# Editing an antibody against a carboxymuconolactone decarboxylase-like protein

The target is a carboxymuconolactone decarboxylase-like domain-containing protein from Actinomycetes.

Target sequence: MTASYETGERYLRGREVLASMNNDPDGLAFWRDVDPDVGPELDRLLGEHCFGDIWAGDGLDKRTRRIIVITTLANQNRMVQLHGHVKSALQQGFTKREILEIFRQLIAYAGFPTALSSVEVARNAFAEFDAETAAAETAAAEAAVQP

Starting antibody Fv, numbered sequentially along each chain: VH: DVQLQESGPSLVKPSQTLSLTCSVTGDSISKKFWSWIRKFPGNRLEYMGYVFTRGGARYNPSLKSRISITRDTSKNQYYLDLNSVTTEDTATYYCANFVLDYWGQGTLVTVSA VL: DIVLTQSPATLSVTPGNSVSLSCRASQSILSELHWYQQKSHESPRLLIKYASSLVSGIPSRFSGSGSGTDFTLSINSVETEDFGMYFCQQDKKPLYTFGGGTKLEIK

Structure prediction before any mutation:
């Protein structure tokens, strides 16, 4: 059974925005299952408001919006979310050098501890991304050998 | 990496339904958006639409009531149905992921009496 | 709808020379434009994401530039394997649109 908001235009637009960045369009859906009363409302707000309205806006491109999010999370010391958004940036097509340049910029405006902690989180996210990519390539190569 | 392969008839008569299958390996179709695109004679590309989990789909307005894109997660396949075809629907049909970095090989469908 | 206009329609070049291909959008798409190569009897191959980001595995002789409405794909020292069709594609709005293509052929 699908809730009425899940087929609505704003929610679908939010999922399209995530998918267009090669991010998991259901990556925030775990909020739907947190609580039967509050969960659907949180999922709706994230899908419609965060992605469908804000990320989908015409004022800045999606790459610029990613940089703003990464910068904000790094400066607020939200390292769990930062790790996820670094991986999302790689999926979106950012290079590792571009991501590290964001943290280098933060030395000047947020200080060395913020930048260095963020680099350490990014190194871990890079390693996970590389491992996931290598695993996918191995699986594809093995499938190609199968009759 | 993701691999996609189109299959279906190469010849369809006018007014019939064109039905194609995309078989996906290397990824599950249940968590992502999946696309159909076609290339007309003369090299014009047209994005036809996509399918998503929970029955979400969006179609090019130029095709609106004629197109249906569906999926079967148990077979890891998704499908294109294009109704009431005319000779103007002759094209090479591609399946692809949503960001369009993995494409199938393409299948030419000719609509001819 | 966002219309992408590619020029020239055909571009003839001697291998070793450099070329530039143009894509113009009917409205600003900021930097949300991608470039594809399609050789005869092959499916499209993604070359450049977001106007200027070279995809892993694509030769460095390919580069992209531009933002807003005017975009350029450049190929330095064209090689014989580079001949074929080139398309631009926008992802600013879902239900993507493509340019009409530029055919790169041997002079």

All structures and outcomes here are computed predictions, and none has been tested in the laboratory.

## 1. Light-chain Glu32→Tyr and Pro94→Arg

Light-chain Glu32 lies against target Asp61 and forms a salt bridge with target Lys62, while light-chain Pro94 rests on target Glu16. What happens when they become tyrosine and arginine?

Prediction: The pair is expected to reduce affinity sharply, and the starting design remains the incumbent. The mutant has no reliable pose. Losing the charge that pairs with Lys62 may contribute, but the two edits cannot be separated.

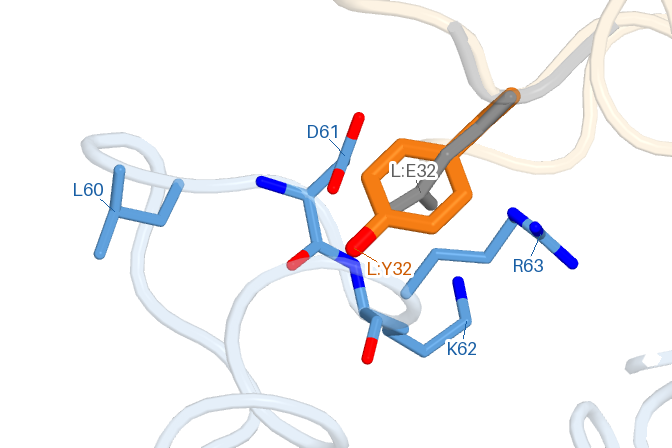
Light-chain Glu32→Tyr, laid onto the earlier pose near target Asp61 and Lys62, with the old side chain gray, the new one orange and target residues blue. These views use one predicted model apiece and draw its polar contacts as dashes; the discussion ignores those that don't recur across predictions.

## 2. Heavy-chain Gly56→Val

Heavy-chain Gly56, in CDR-H2, has no lasting contact with the target. How does valine fare there?

Prediction: The edit is predicted to be beneficial, and this mutant becomes the incumbent. Val56 grazes target Leu12, and heavy-chain Phe52 gains contact with target Asp26. A small hydrophobic group suits a leucine neighbor, though with so light a touch the benefit may also come from settling the loop.

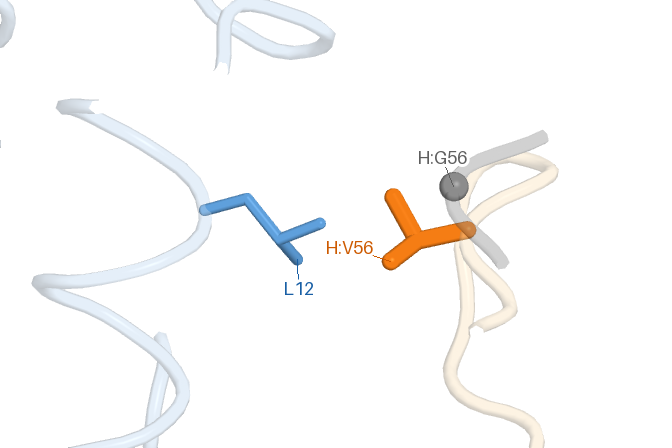
Heavy-chain Gly56→Val beside target Leu12.

## 3. Heavy-chain Phe52→Tyr and Arg54→Ser

Heavy-chain Phe52 rests on target Pro25 and Asp26. Heavy-chain Arg54 forms a salt bridge with target Glu6 and hydrogen-bonds to the backbone of target Met1, but sits near the like charge of target Arg32. What do tyrosine and serine do here?

Prediction: Predicted binding is about the same, so neither edit is kept. Tyr52 lies against target Leu12, Arg15 and Pro25 and hydrogen-bonds to Arg15, while Ser54 makes no persistent contact. A gain at one position may offset a loss at the other.

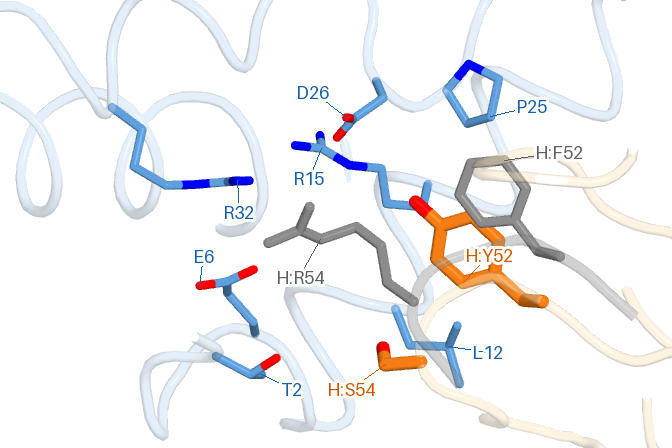
Heavy-chain Phe52→Tyr and Arg54→Ser among target Glu6, Leu12, Arg15, Pro25, Asp26 and Arg32.

## 4. Heavy-chain Val99→Pro and light-chain Tyr50→Leu

Heavy-chain Val99, in CDR-H3, touches target Ser20 and Asn22, and light-chain Tyr50, in CDR-L2, leans on target Arg63. What follows from proline and leucine in their places?

Prediction: This mutant is a better predicted binder, and both edits enter the incumbent. The pose shifts: Pro99 meets target Ala19, and Leu50 has no regular partner. Heavy-chain Lys31 and Lys32 now engage the target's Pro25–Asp26 loop, while contacts elsewhere with target Glu16, Ser20 and Leu60 lapse. The new seating probably explains the gain, which cannot be assigned to either edit alone.

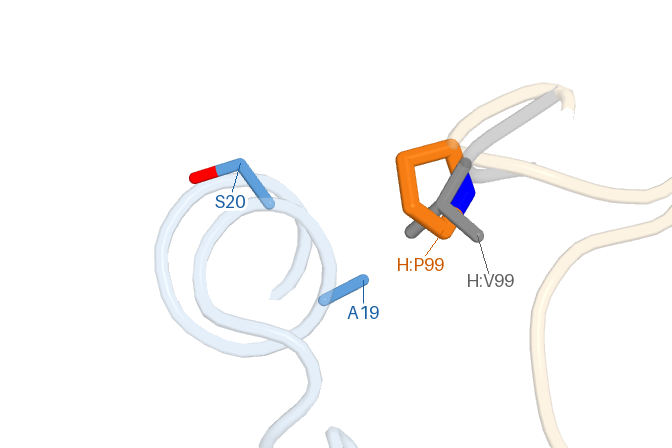
Heavy-chain Val99→Pro near target Ala19 and Ser20, with the old binder laid onto the new pose.

## 5. Heavy-chain Phe52→Tyr

In the shifted pose, heavy-chain Phe52 sits against target Arg15, Pro25 and Asp26. What does adding a hydroxyl to its ring do?

Prediction: The predicted effect is positive, and Tyr52 joins the incumbent. The ring keeps its neighbors, and the residue adds hydrogen bonds to Asp26 and the backbone of Pro25. Tyrosine seems to suit a patch that offers both a surface to lie on and polar partners. In mutant 3, the accompanying serine or the earlier pose may have hidden this benefit.

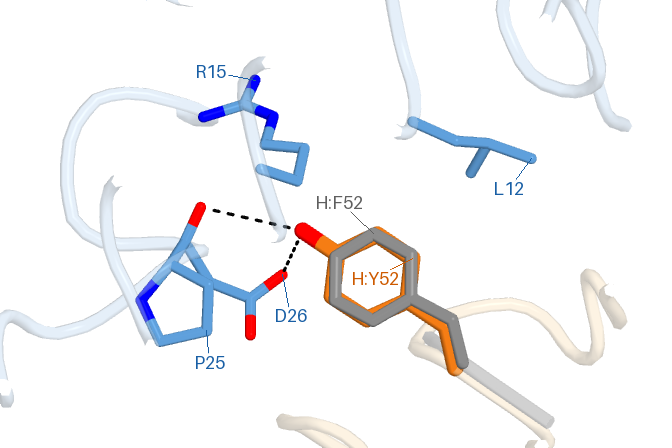
Heavy-chain Phe52→Tyr with target Leu12, Arg15, Pro25 and Asp26.

## 6. Heavy-chain Phe98→Trp and light-chain Leu30→Tyr

Heavy-chain Phe98 covers target Glu16 and Ala19, and light-chain Leu30 touches target Asp58 and Asp61. How do larger side chains fare at both sites?

Prediction: Predicted binding is weaker, and the incumbent stands. Trp98 additionally reaches target Ser20. Tyr30 adds target Leu60 and a hydrogen bond to the backbone of Asp58. Heavy-chain Lys31, however, loses target Asp26. The extra bulk may disturb the overall fit despite the local gains, though either edit could be responsible.

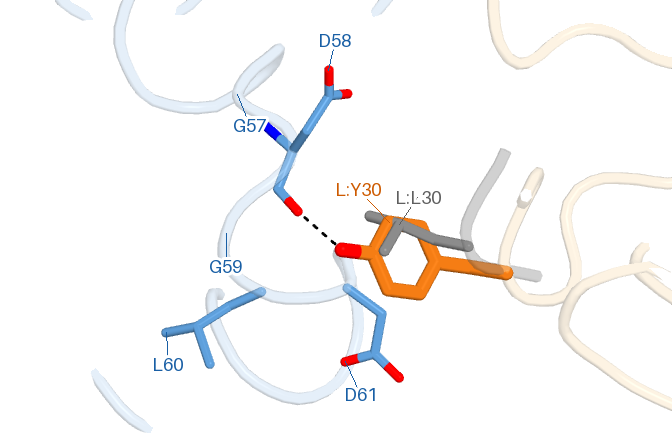
Light-chain Leu30→Tyr beside target Asp58, Leu60 and Asp61.

## 7. Light-chain Glu32→Asp

Light-chain Glu32, in CDR-L1, lies against target Lys62 and forms a salt bridge with it. What changes with a shorter acid?

Prediction: The edit is predicted to be neutral and is not carried forward. Asp32 retains the salt bridge. Nearby, light-chain Ser31 gains a hydrogen bond to target Asp61, while light-chain Lys92 stops lying against target Asp58. Either length of acid appears to serve Lys62.

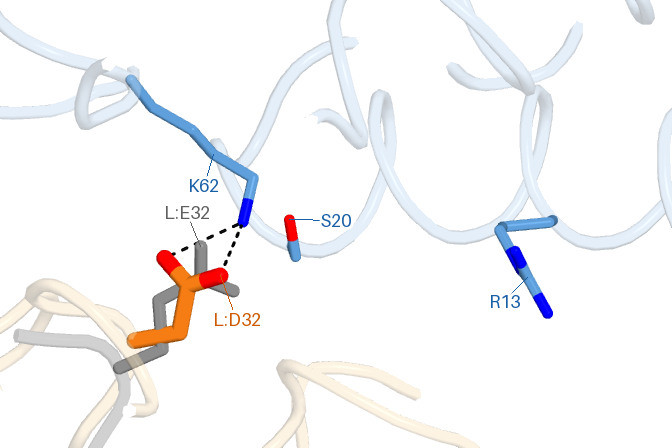
Light-chain Glu32→Asp with target Arg13, Ser20 and Lys62.

## 8. Heavy-chain Arg54→Leu

Heavy-chain Arg54 pairs with target Glu6, hydrogen-bonds to the backbone of target Met1, and touches target Thr2 and the like-charged Arg32. What does an uncharged, hydrophobic residue do here?

Prediction: The predicted effect is strongly negative, so arginine stays. Leu54 merely rests on Glu6. Heavy-chain Tyr52 also loses its hydrogen bond to target Pro25, and heavy-chain Thr53 no longer lies against target Asp26. Arginine's polar links probably steady CDR-H2 and outweigh any repulsion from Arg32. Serine was tolerated in mutant 3, but in an earlier pose and alongside a possibly compensating edit.

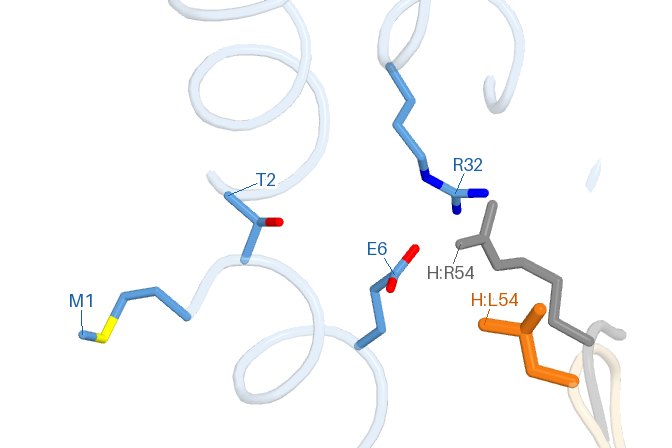
Heavy-chain Arg54→Leu among target Met1, Thr2, Glu6 and Arg32.

## 9. Heavy-chain Tyr52→Arg and Arg58→His

Heavy-chain Tyr52 contacts target Arg15, Pro25 and Asp26. Heavy-chain Arg58 forms a salt bridge with target Glu16 and hydrogen-bonds to the backbone of target Glu9. What comes of arginine and histidine at these positions?

Prediction: The mutant is a far poorer predicted binder, and the incumbent is unchanged. No dependable pose emerges. Arginine at 52 might be repelled by Arg15, and the shorter, mostly neutral histidine might fail to pair with Glu16, but neither explanation is tested separately.

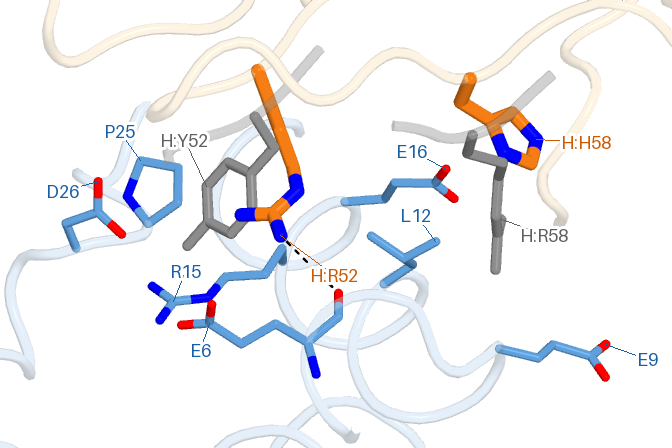
Heavy-chain Tyr52→Arg and Arg58→His with target Glu9, Arg15, Glu16, Pro25 and Asp26.

## 10. Light-chain Glu32→Gln

Light-chain Glu32 pairs with the positive charge of target Lys62. How does an amide of nearly the same shape compare?

Prediction: The edit is expected to reduce affinity greatly, and glutamate is retained. Gln32 still touches Lys62, but a hydrogen bond replaces the salt bridge, and light-chain Asp91 loses its backbone hydrogen bond to target Arg13. Since aspartate is tolerated, negative charge seems to matter more than shape. That also fits the result with tyrosine in mutant 1.

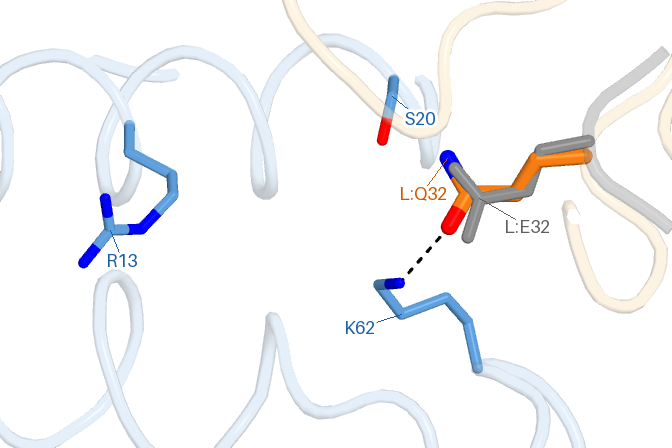
Light-chain Glu32→Gln with target Arg13, Ser20 and Lys62.

## 11. Light-chain Asp91→Gln

Light-chain Asp91, in CDR-L3, hydrogen-bonds to target Arg13 through its own backbone. What is the effect of swapping its side chain for glutamine's?

Prediction: The swap is predicted to be deleterious and is dropped. Gln91 loses that bond and only brushes target Ser20. Contacts of heavy-chain Lys31 with target Asp26 and light-chain Leu30 with target Asp58 also disappear. Aspartate may help position the loop, or its charge may suit the nearby target Arg13 and Lys62.

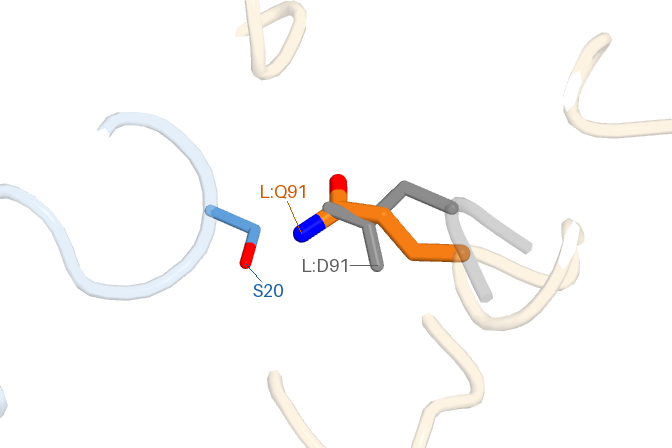
Light-chain Asp91→Gln near target Ser20.

## 12. Heavy-chain Pro99→Asp

Heavy-chain Pro99 has only a faint contact with target Ala19. What happens when it becomes an acid?

Prediction: Predicted binding is much weaker, so proline stays. Asp99 skims target Ala19, Ser20 and Asn22, none of which offers an opposite charge. Heavy-chain Lys31 and Lys32 lose the hold on target Pro25 and Asp26 that appeared in mutant 4. Proline may support that pose by restraining CDR-H3, and an unpaired charge here is probably costly.

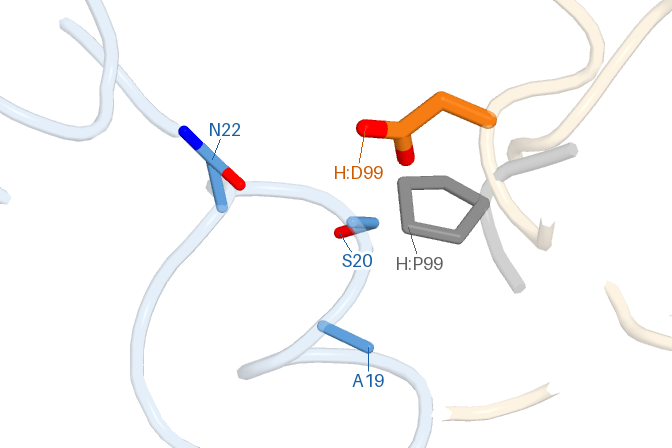
Heavy-chain Pro99→Asp beside target Ala19, Ser20 and Asn22.

## 13. Heavy-chain Ser30→Ala

Heavy-chain Ser30, in CDR-H1, makes no consistent contact with the target. What does removing its hydroxyl do?

Prediction: The predicted effect is negligible, and the incumbent keeps serine. Ala30 likewise finds no target partner, suggesting that the hydroxyl contributes little to the interface.

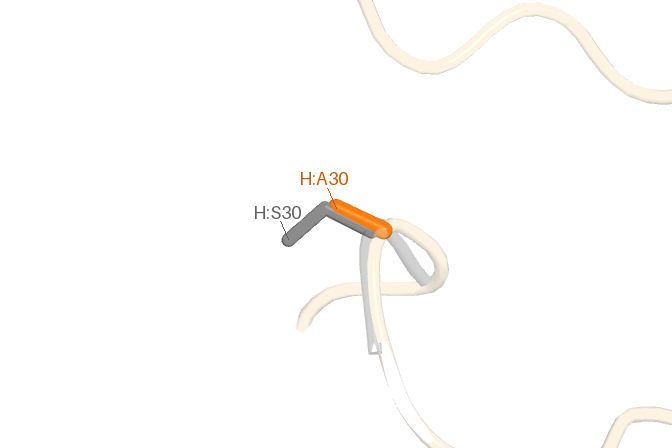
Heavy-chain Ser30→Ala, with no target residue close enough to be drawn.

## 14. Heavy-chain Ala57→Thr

Heavy-chain Ala57, in CDR-H2, has no stable contact with the target. How does the larger, branched threonine fare?

Prediction: Affinity is expected to stay about level, and the edit is left behind. Thr57 just reaches target Leu12, apparently too lightly to matter.

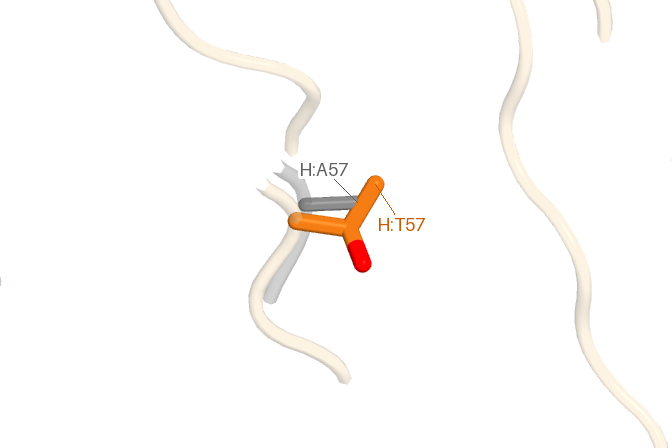
Heavy-chain Ala57→Thr, with no target residue near enough to be shown.

## 15. Light-chain Lys92→Asn

Light-chain Lys92 forms a salt bridge with target Asp58 and hydrogen-bonds to the backbones of target Ala56 and Gly57, close to the like charge of target Lys62. Its own backbone bonds to target Arg13. What does a short, neutral side chain do here?

Prediction: Asparagine makes a much poorer predicted binder, and lysine remains. Asn92 keeps only the backbone bond to Arg13, while light-chain Asp91 and Tyr96 lose their hydrogen bonds to that residue. Lysine's reach and charge appear to anchor CDR-L3, more than repaying any repulsion from Lys62.

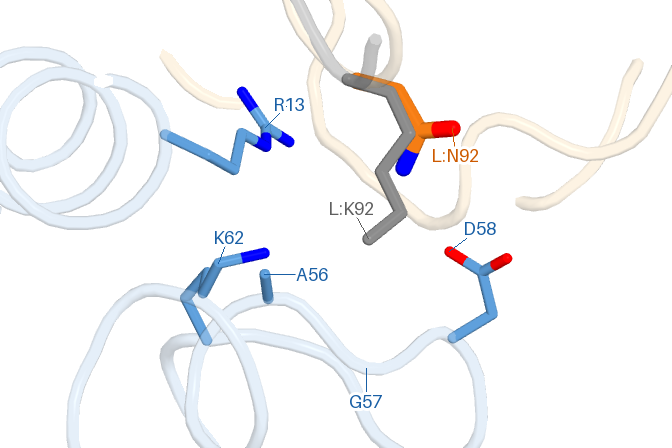
Light-chain Lys92→Asn with target Arg13, Ala56, Gly57, Asp58 and Lys62.

## 16. Light-chain Tyr96→Arg

Light-chain Tyr96 hydrogen-bonds to target Arg13 and Glu16. How does a positively charged residue compare?

Prediction: The predicted effect is negative, and the incumbent holds. Arg96 forms a salt bridge with Glu16 but loses Arg13, as do the backbones of light-chain Asp91 and Lys92. Tyrosine's neutral hydroxyl can serve partners of opposite charge, whereas arginine probably attracts one and repels the other.

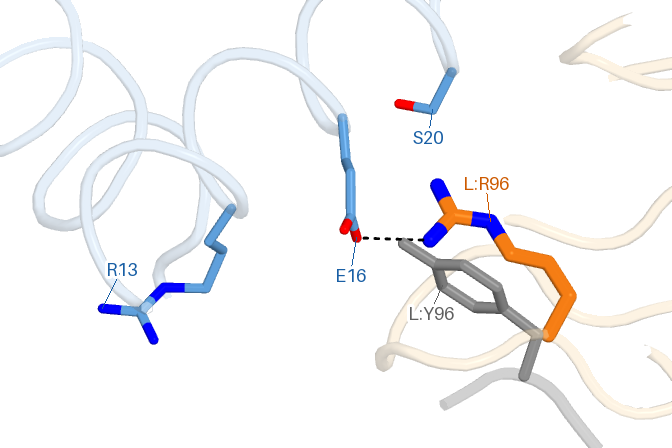
Light-chain Tyr96→Arg with target Arg13, Glu16 and Ser20.

## The best design

Mutant 5 is the best overall, and its predicted binding is far stronger than the starting design's. It carries heavy-chain Phe52→Tyr, Gly56→Val and Val99→Pro, together with light-chain Tyr50→Leu.

Final sequence: VH: DVQLQESGPSLVKPSQTLSLTCSVTGDSISKKFWSWIRKFPGNRLEYMGYVYTRGVARYNPSLKSRISITRDTSKNQYYLDLNSVTTEDTATYYCANFPLDYWGQGTLVTVSA VL: DIVLTQSPATLSVTPGNSVSLSCRASQSILSELHWYQQKSHESPRLLIKLASSLVSGIPSRFSGSGSGTDFTLSINSVETEDFGMYFCQQDKKPLYTFGGGTKLEIK

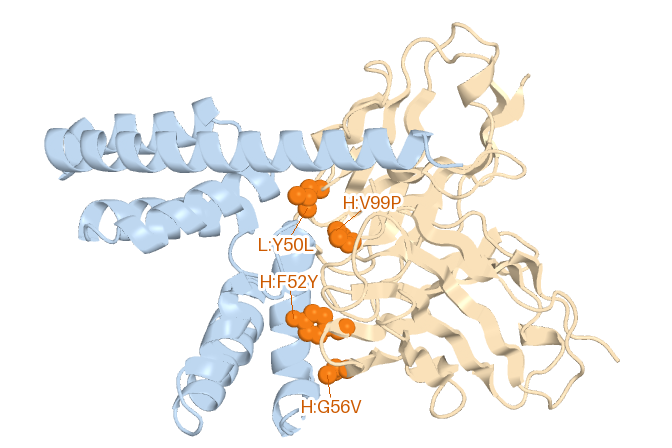
The whole final complex, with the target pale blue, the binder pale orange and the side chains that differ from the start as orange spheres.

## What does this target want from a binder?

The predictions favor complementary charges at three sites: an acid at light-chain 32 for target Lys62, lysine at light-chain 92 for target Asp58, and arginine at heavy-chain 54 for target Glu6. Heavy-chain Arg58 also pairs with target Glu16, though it was never changed alone.

At mixed polar patches they favor tyrosine, at heavy-chain 52 against target Arg15, Pro25 and Asp26, and at light-chain 96 between target Arg13 and Glu16. Light-chain Asp91 appears to support the bonding to Arg13. Heavy-chain Phe33 and Phe98 lie on the target helix around Glu16 and Ala19, and a small hydrophobic residue at heavy-chain 56 suits target Leu12. Heavy-chain Pro99, introduced with light-chain Leu50, accompanies the favored pose, in which CDR-H1 engages target Pro25 and Asp26. Heavy-chain 30 and 57 tolerate the modest edits tried.

The predictions argue against neutralizing those three charges, placing an acid at heavy-chain 99 or arginine at light-chain 96, and enlarging heavy-chain 98 and light-chain 30 together. A new local contact can come at the expense of others, so each edit is best judged across the whole interface.